# Mutational analysis of a minibinder against PemK

Target, growth inhibitor PemK from Pseudomonadota: MALPTPAPGLVISYAYLWRDQAGAGAEEGRKDRPCAIVLTTRDDEGDTVVYVAPITHSRPEGDHTAVALPPGVKRRLGLDAAASWIITRELNRFVWPGYDLRPVSRDKPDVFAWGFLPVELLEAVKRAVAAHQRAKRLRAVDRG

Starting design, a 63-residue minibinder: MSSRARRRRRRKLRIGAVLFVAKVLPPGTSEEEARAQMRSFYPDYDPEDFRTAKRVVRRHLAQ

The predicted pose of the binder on its target:
């Protein structure tokens, strides 16, 4: 069973924990969801820390920085047809592979990723995340 | 699970945060502003984390 190599743009199946739920004391995400790897960092011991942004069907209320996934991108990745947005104001972060990777479906227990975002979409996500950080509003939840 | 393993993981996340912030800041950002950004990103910021990653951070900011 081979895990994917983590890289910016990869869409993984992950038990994402929302910042507000973590703040209320939750230690686990409520469900698995697609998450896009925004950036990775590599330390001096060769470990990779991964930063993921969640993908949701909930239209983001008051968050104009969320990035819509075009239907064609969703189709090429094998995601469902429902409208989706990448949320860019919060992340989860963990040392790869962590404990919260999930199979993309019960029928594919050894597949953990759908594929890569197009470069232009990844760049839009990165710009939004960077803007949140420069404004000192970006939040990350630590995961195992 | 050992407390040593948990402390090591926490250190990796702290160093990772320093590197993450350096990657998202524009070229030419001062070291003073970079440290302020790092403090804002993770509340357990330790000045030693910046020192550990100093070469990489300075290279990125100097672009």

The site combines strands carrying target L39, Y51, L91 and R93–V95, a helix carrying target A130, Q133 and R134, and the C-terminal stretch from K136 to G144. Target D43, D44, E45 and D47 form an acidic patch. The binder meets this surface mainly through its first two helices.

All structures and binding outcomes described here are computed, and none has been measured. Each variant is built on and compared with the reference, meaning the best design so far, initially the starting design. Mutations always refer to the binder.

## R9W and F41Q

One would expect the R9W/F41Q variant to bind more weakly than the reference. In helix 1, binder R9 hydrogen-bonds to the backbone of target R143, whereas tryptophan only rests against target G144. In helix 2, binder F41 sits among target Y51, Q133, L138 and A140. Glutamine trades this packing for contact with target K136 and a hydrogen bond to the L138 backbone, plausibly a poor exchange in a largely nonpolar pocket.

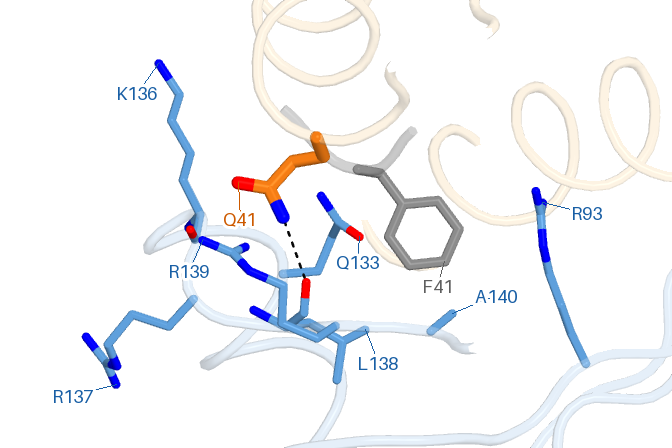
F41Q near target Q133, K136, L138 and A140, with the old side chain in gray, the new one in orange and target residues in blue. Here and below, any dashes link polar atoms that lie close in one sampled model; a bond that most other predictions lack is treated as absent in the text.

## K12W and Y42M

K12W with Y42M is predicted to render the binder far less potent at binding. Binder K12, in helix 1, forms salt bridges with target D43, E45 and D47, while the loop residue Y42 only grazes target R93. The variant cannot be placed reliably on the target. Replacing a cation with a bulky neutral ring beside three carboxylates is the likelier cause.

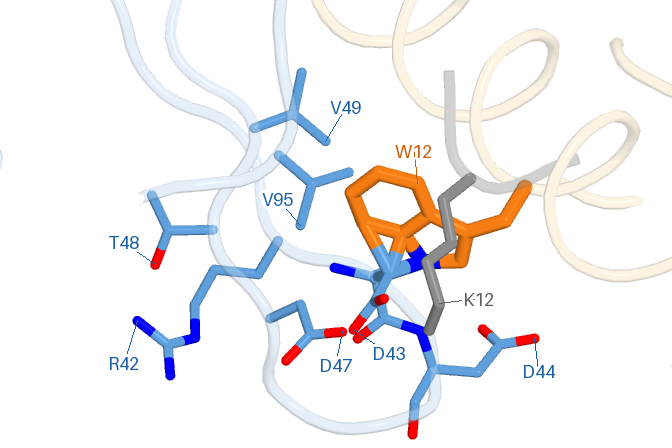
K12W beside target D43, D44, D47 and V95.

## A36V and Q37Y

Here A36V and Q37Y sharply lower predicted binding. Both lie in helix 2, where binder A36 makes marginal contact with target K136 and binder Q37 hydrogen-bonds to target Q133 and the R134 backbone. No dependable binding mode emerges. Tyrosine may disrupt the amide's network, and β-branched valine suits a helix less well than alanine.

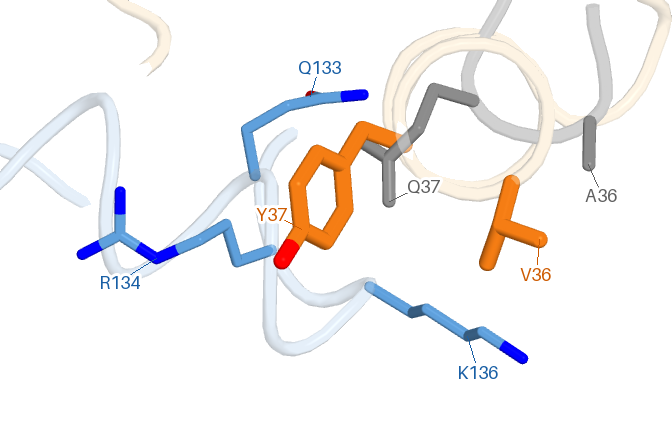
Q37Y and A36V near target Q133, R134 and K136.

## G16A and S40F

Against the target, the G16A/S40F form is predicted to perform worse than the reference. In helix 1, binder A16 keeps the glycine's backbone hydrogen bond to target Y51 and adds contact with target V49. In helix 2, binder F40 spreads over target Q133 and K136–R139 but lacks the serine's hydrogen bond to Q133. The salt bridge from binder E33 to target K136 also disappears, suggesting that the added packing does not repay the lost polar contacts.

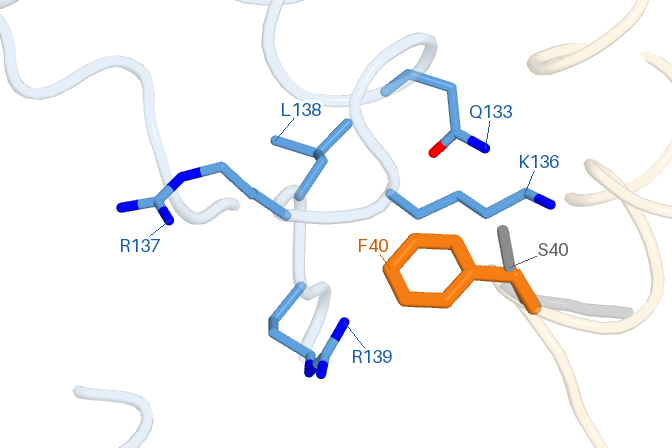
S40F alongside target Q133 and K136–R139.

## L13W and F20M

Within the binder, the L13W/F20M change greatly decreases predicted affinity. Both positions are on helix 1. Binder L13 lies against target V49, F94, V95 and D142, and tryptophan extends this packing to target R93 and G144. However, binder R8 and R9 lose their polar contacts, perhaps displaced by the larger ring. Binder F20 touches target L39, Y51, L91 and L138, of which methionine retains only the first two, apparently underfilling a hydrophobic patch.

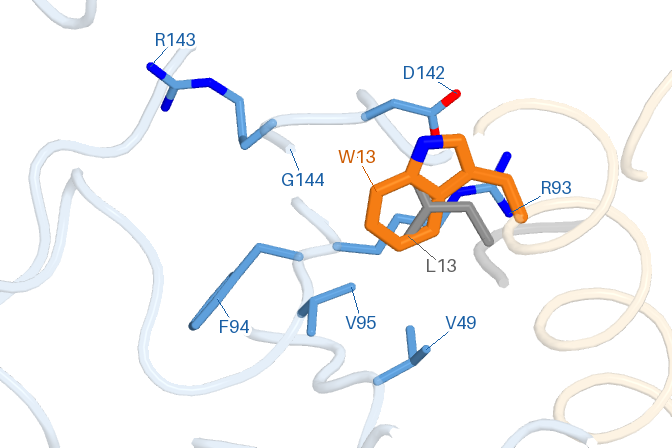
L13W among target V49, R93, F94, V95 and D142.

## L13I and Q37N

The L13I/Q37N variant would be expected to bind much more weakly than the reference. Binder I13 abandons the leucine's packing partners and touches only target R93, suggesting that shape matters here as well as hydrophobicity. Binder N37, one methylene shorter than glutamine, still hydrogen-bonds to target Q133 but no longer reaches target R134 or K136. A few contacts form elsewhere, but binder R8, R9 and K23 each lose one.

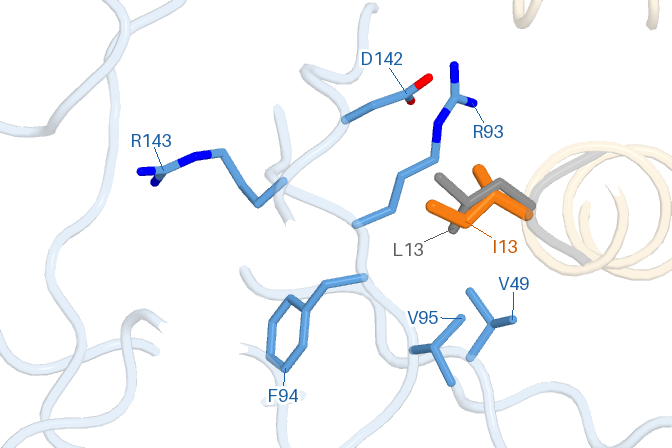
L13I near target V49, R93, F94 and V95.

## L13E and P26D

In the model, L13E with P26D leaves the binder far less potent at binding. Glutamate puts a charge where binder L13 meets nonpolar target residues and the acidic D142. Aspartate removes binder P26, a rigid loop residue resting on target R134. The resulting complex is too uncertain to interpret, so neither effect can be confirmed.

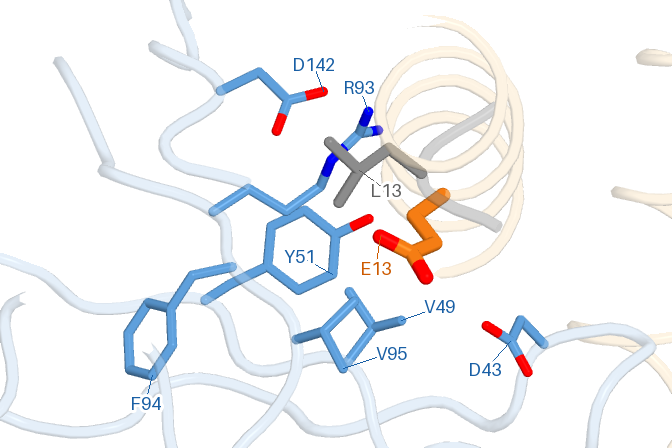
L13E near target V49, F94, V95 and D142.

## R8M and R9K

Here R8M and R9K lower predicted binding. In helix 1, binder R8 pairs with target E45, whereas neutral methionine finds no lasting partner. Binder K9 keeps the positive charge but loses the hydrogen bond to the target R143 backbone, only brushing V95, R143 and G144. Charge alone therefore seems insufficient to hold position 9 against the target.

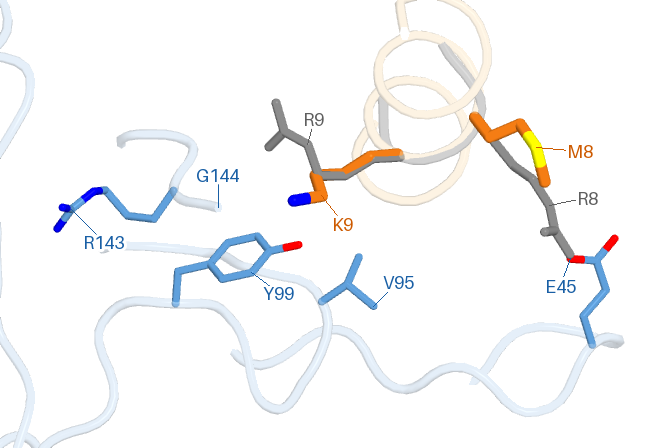
R9K and R8M near target E45, V95, R143 and G144.

## L25M and Q37K

The L25M/Q37K form is predicted to perform far worse against the target than the reference, and it adopts no reliable binding mode. Binder L25, in a loop, has only slight contact with target R134, so suspicion falls mainly on position 37. Lysine cannot accept hydrogen bonds as glutamine does, and it brings positive charge toward target R134 and K136.

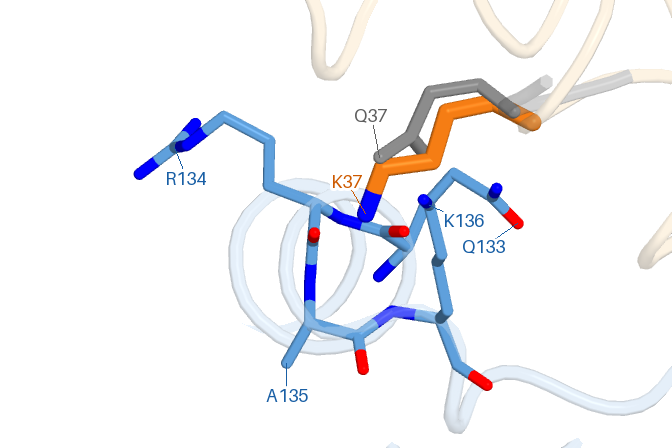
Q37K near target Q133, R134 and K136, with the variant laid onto the earlier design's pose.

## R9Y and L61R

The R9Y/L61R change increases the binder's predicted affinity. Binder Y9 keeps a hydrogen bond to the target R143 backbone, adds one to the V95 backbone, and packs against V95 and G144. A ring tipped with a hydroxyl appears well matched to this mix of nonpolar surface and exposed backbone. Position 61, in helix 3, has no persistent target contact as either residue, though an indirect contribution remains possible.

Elsewhere, binder S40 gains hydrogen bonds to target K136 and R139, while binder K12 loses its salt bridge to target D43 and binder L13 loses contact with target V95. Both mutations are carried into the new reference.

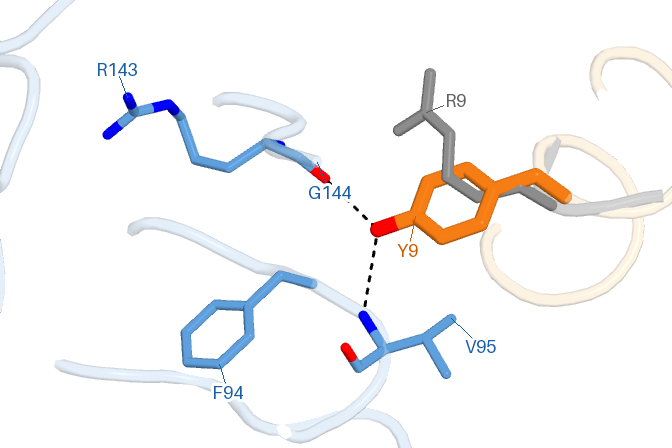
R9Y beside target F94, V95, R143 and G144.

## K12R and V56L

One would expect the K12R/V56L variant to bind more weakly than the updated reference. Binder R12 preserves the lysine's salt bridges to target E45 and D47. In helix 3, binder L56 lies on target D43 and D44 just as valine does. These conserved contacts do not explain the decline, although binder S40 loses its hydrogen bond to target R139 and binder H60 moves off target R42.

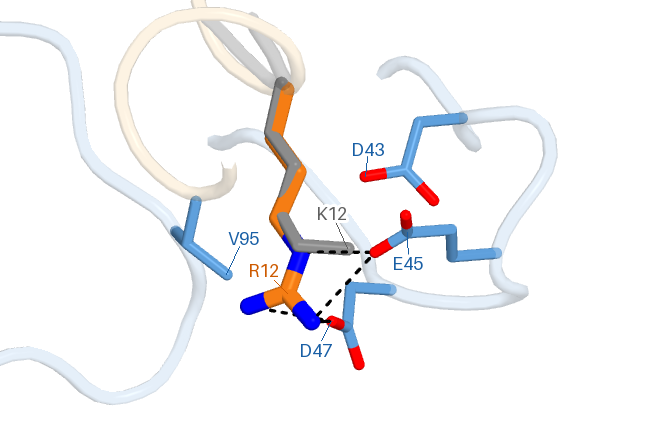
K12R among target D43, E45, D47 and V95.

## S40A and V56R

S40A with V56R renders the binder less potent at binding, according to the prediction. Binder A40 still touches target K136 and bonds to R139 through its own backbone, but it has no hydroxyl for the serine's hydrogen bonds. Binder R56 gains a salt bridge with target D44, while binder H60 again loses contact with target R42. A new ion pair, often worth little when exposed to water, seems not to offset these losses.

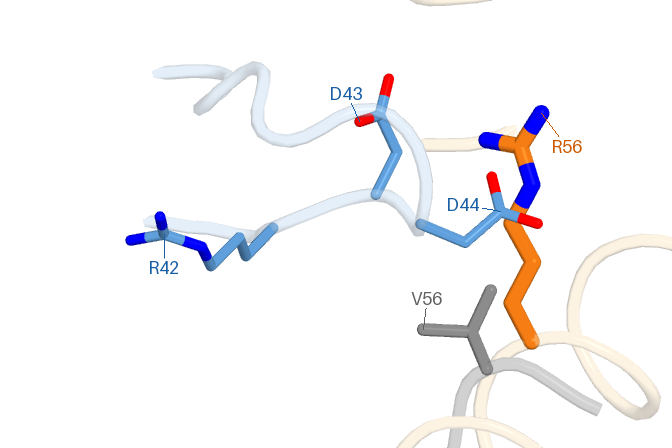
V56R beside target R42, D43 and D44.

## Y42K and D46R

Here Y42K and D46R raise predicted binding. In the reference, binder Y42 rests on target R93 and hydrogen-bonds to target D142. Lysine keeps the packing and forms a salt bridge with D142, which may outweigh its proximity to the like-charged R93. Binder F41 also gains a backbone hydrogen bond to target R93. Loop position 46 makes no stable target contact before or after, but its charge reversal could act indirectly. Both mutations join the reference.

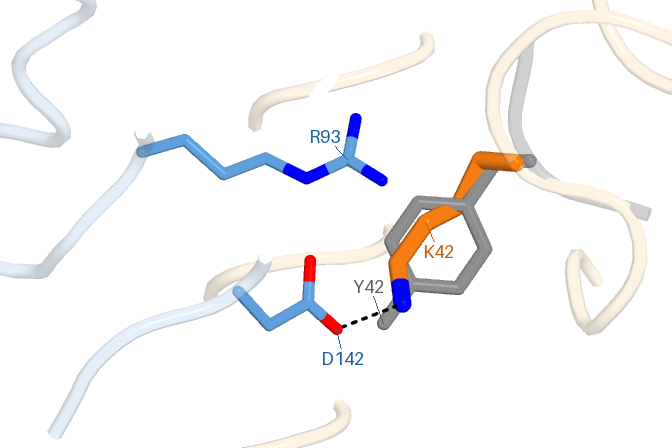
Y42K next to target R93 and D142.

## L13E and L25F

Against the target, the L13E/L25F form is expected to perform worse than the reference. Binder E13 gives up packing on target V49 and F94 and sits near the like-charged D142, although it hydrogen-bonds to the G144 backbone. Binder Y9 also loses its hold on target R143. Binder F25 contacts target R134 more fully than leucine does, so the misplaced charge is the more plausible liability.

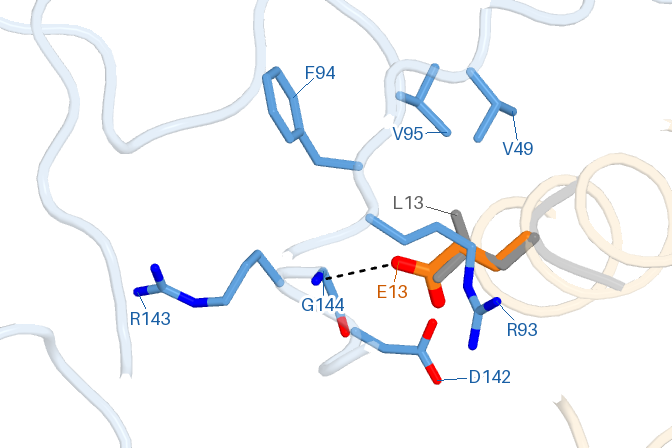
L13E near target V49, F94, D142 and G144.

## Y9W and Q37E

Within the binder, the Y9W/Q37E change is predicted to decrease affinity greatly. Binder W9 touches only target G144, losing both of the tyrosine's hydrogen bonds. Binder E37 keeps a hydrogen bond to target Q133 and forms a salt bridge with K136, but it cannot donate to the Q133 and R134 backbones. Binder E33 loses its own bridge to target K136, so the new ion pair may merely replace an existing one.

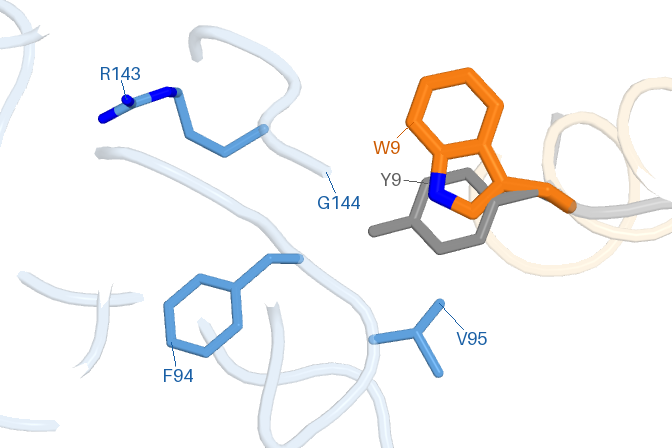
Y9W beside target V95, R143 and G144.

## F41H and R59K

The F41H/R59K variant would be expected to bind about as tightly as the reference. Binder H41 loses packing on target L138 and A140 but stays against Y51 and Q133, hydrogen-bonding to both and to R93. Binder G16 and A17 lose their backbone bonds to target Y51. A polar ring thus seems tolerable, with gains and losses roughly balanced. In helix 3, binder K59 drops the arginine's faint contact with target D44. Neither mutation is retained.

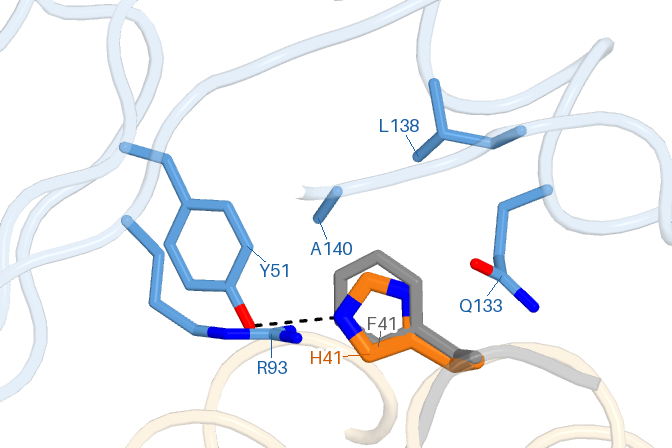
F41H among target Y51, R93, Q133, L138 and A140.

## Q37Y and S40W

Q37Y with S40W is predicted to make the binder less potent at binding. Binder Y37 packs along target Q133, R134 and K136 and keeps the hydrogen bond to the R134 backbone, but loses those to Q133. Tyrosine can therefore be accommodated in this background. Binder W40 covers target K136 and R139 without the serine's hydrogen bonds. As with S40F, binder E33 loses its salt bridge, suggesting that large rings at position 40 interfere with it.

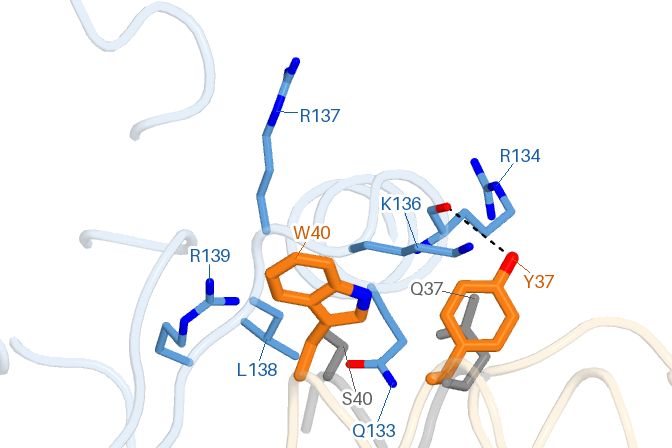
Q37Y and S40W along target Q133, R134, K136 and R139.

## V24G and E33N

Here V24G and E33N strongly lower predicted binding. Binder V24, at the end of helix 1, packs against target A130 and Q133; glycine removes this contact and may loosen the helix. In helix 2, binder N33 only skims target K136, where glutamate forms a salt bridge. A hydrophobic contact and an ionic one disappear together, so their costs cannot be separated.

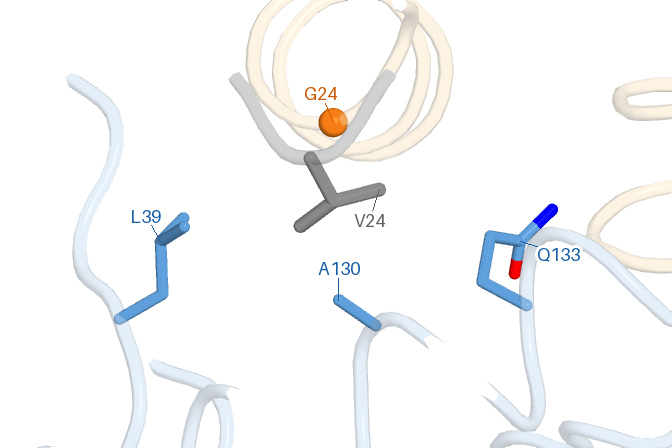
V24G near target L39, A130 and Q133.

## Final design and target preferences

The best design overall carries R9Y, Y42K, D46R and L61R. It is predicted to bind better than the starting design, with a confidently modelled interface.

Final sequence: MSSRARRRYRRKLRIGAVLFVAKVLPPGTSEEEARAQMRSFKPDYRPEDFRTAKRVVRRHRAQ

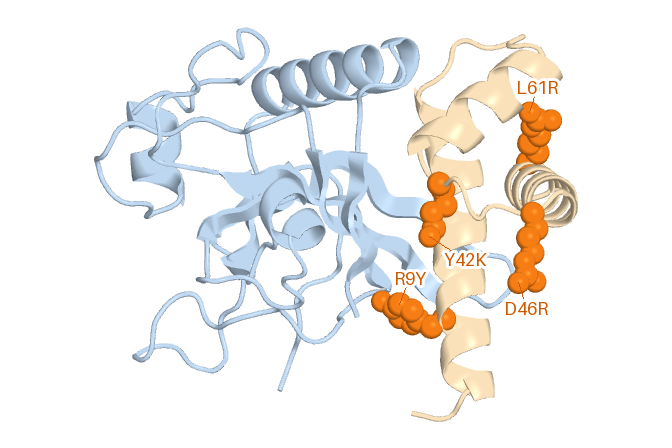
The final complex, with the target in pale blue, the binder in pale orange and side chains that differ from the start as orange spheres.

Because mutations come in pairs, preferences at single positions are inferences. The predictions favor a nonpolar center, with binder L13 on target V49 and F94, binder F20 on target L39, Y51, L91 and L138, and binder V24 on target A130 and Q133. A ring suits binder position 41, where histidine appears comparable to phenylalanine.

Around this center, they favor tyrosine at binder position 9 to engage the target V95 and R143 backbones, and binder R8 and K12 to face the acidic patch. Binder K42 pairs with target D142, and binder E33 with target K136. Glutamine at binder position 37 and serine at 40 supply hydrogen bonds along the target stretch from Q133 to R139, while compact binder V56 rests on target D43 and D44.

The predictions disfavor variants with tryptophan at binder positions 9, 12 or 13, isoleucine or glutamate at 13, large rings at 40, or any tested replacement of Q37. Extra bulk or a new salt bridge generally does not help when it displaces existing hydrogen bonds or packing.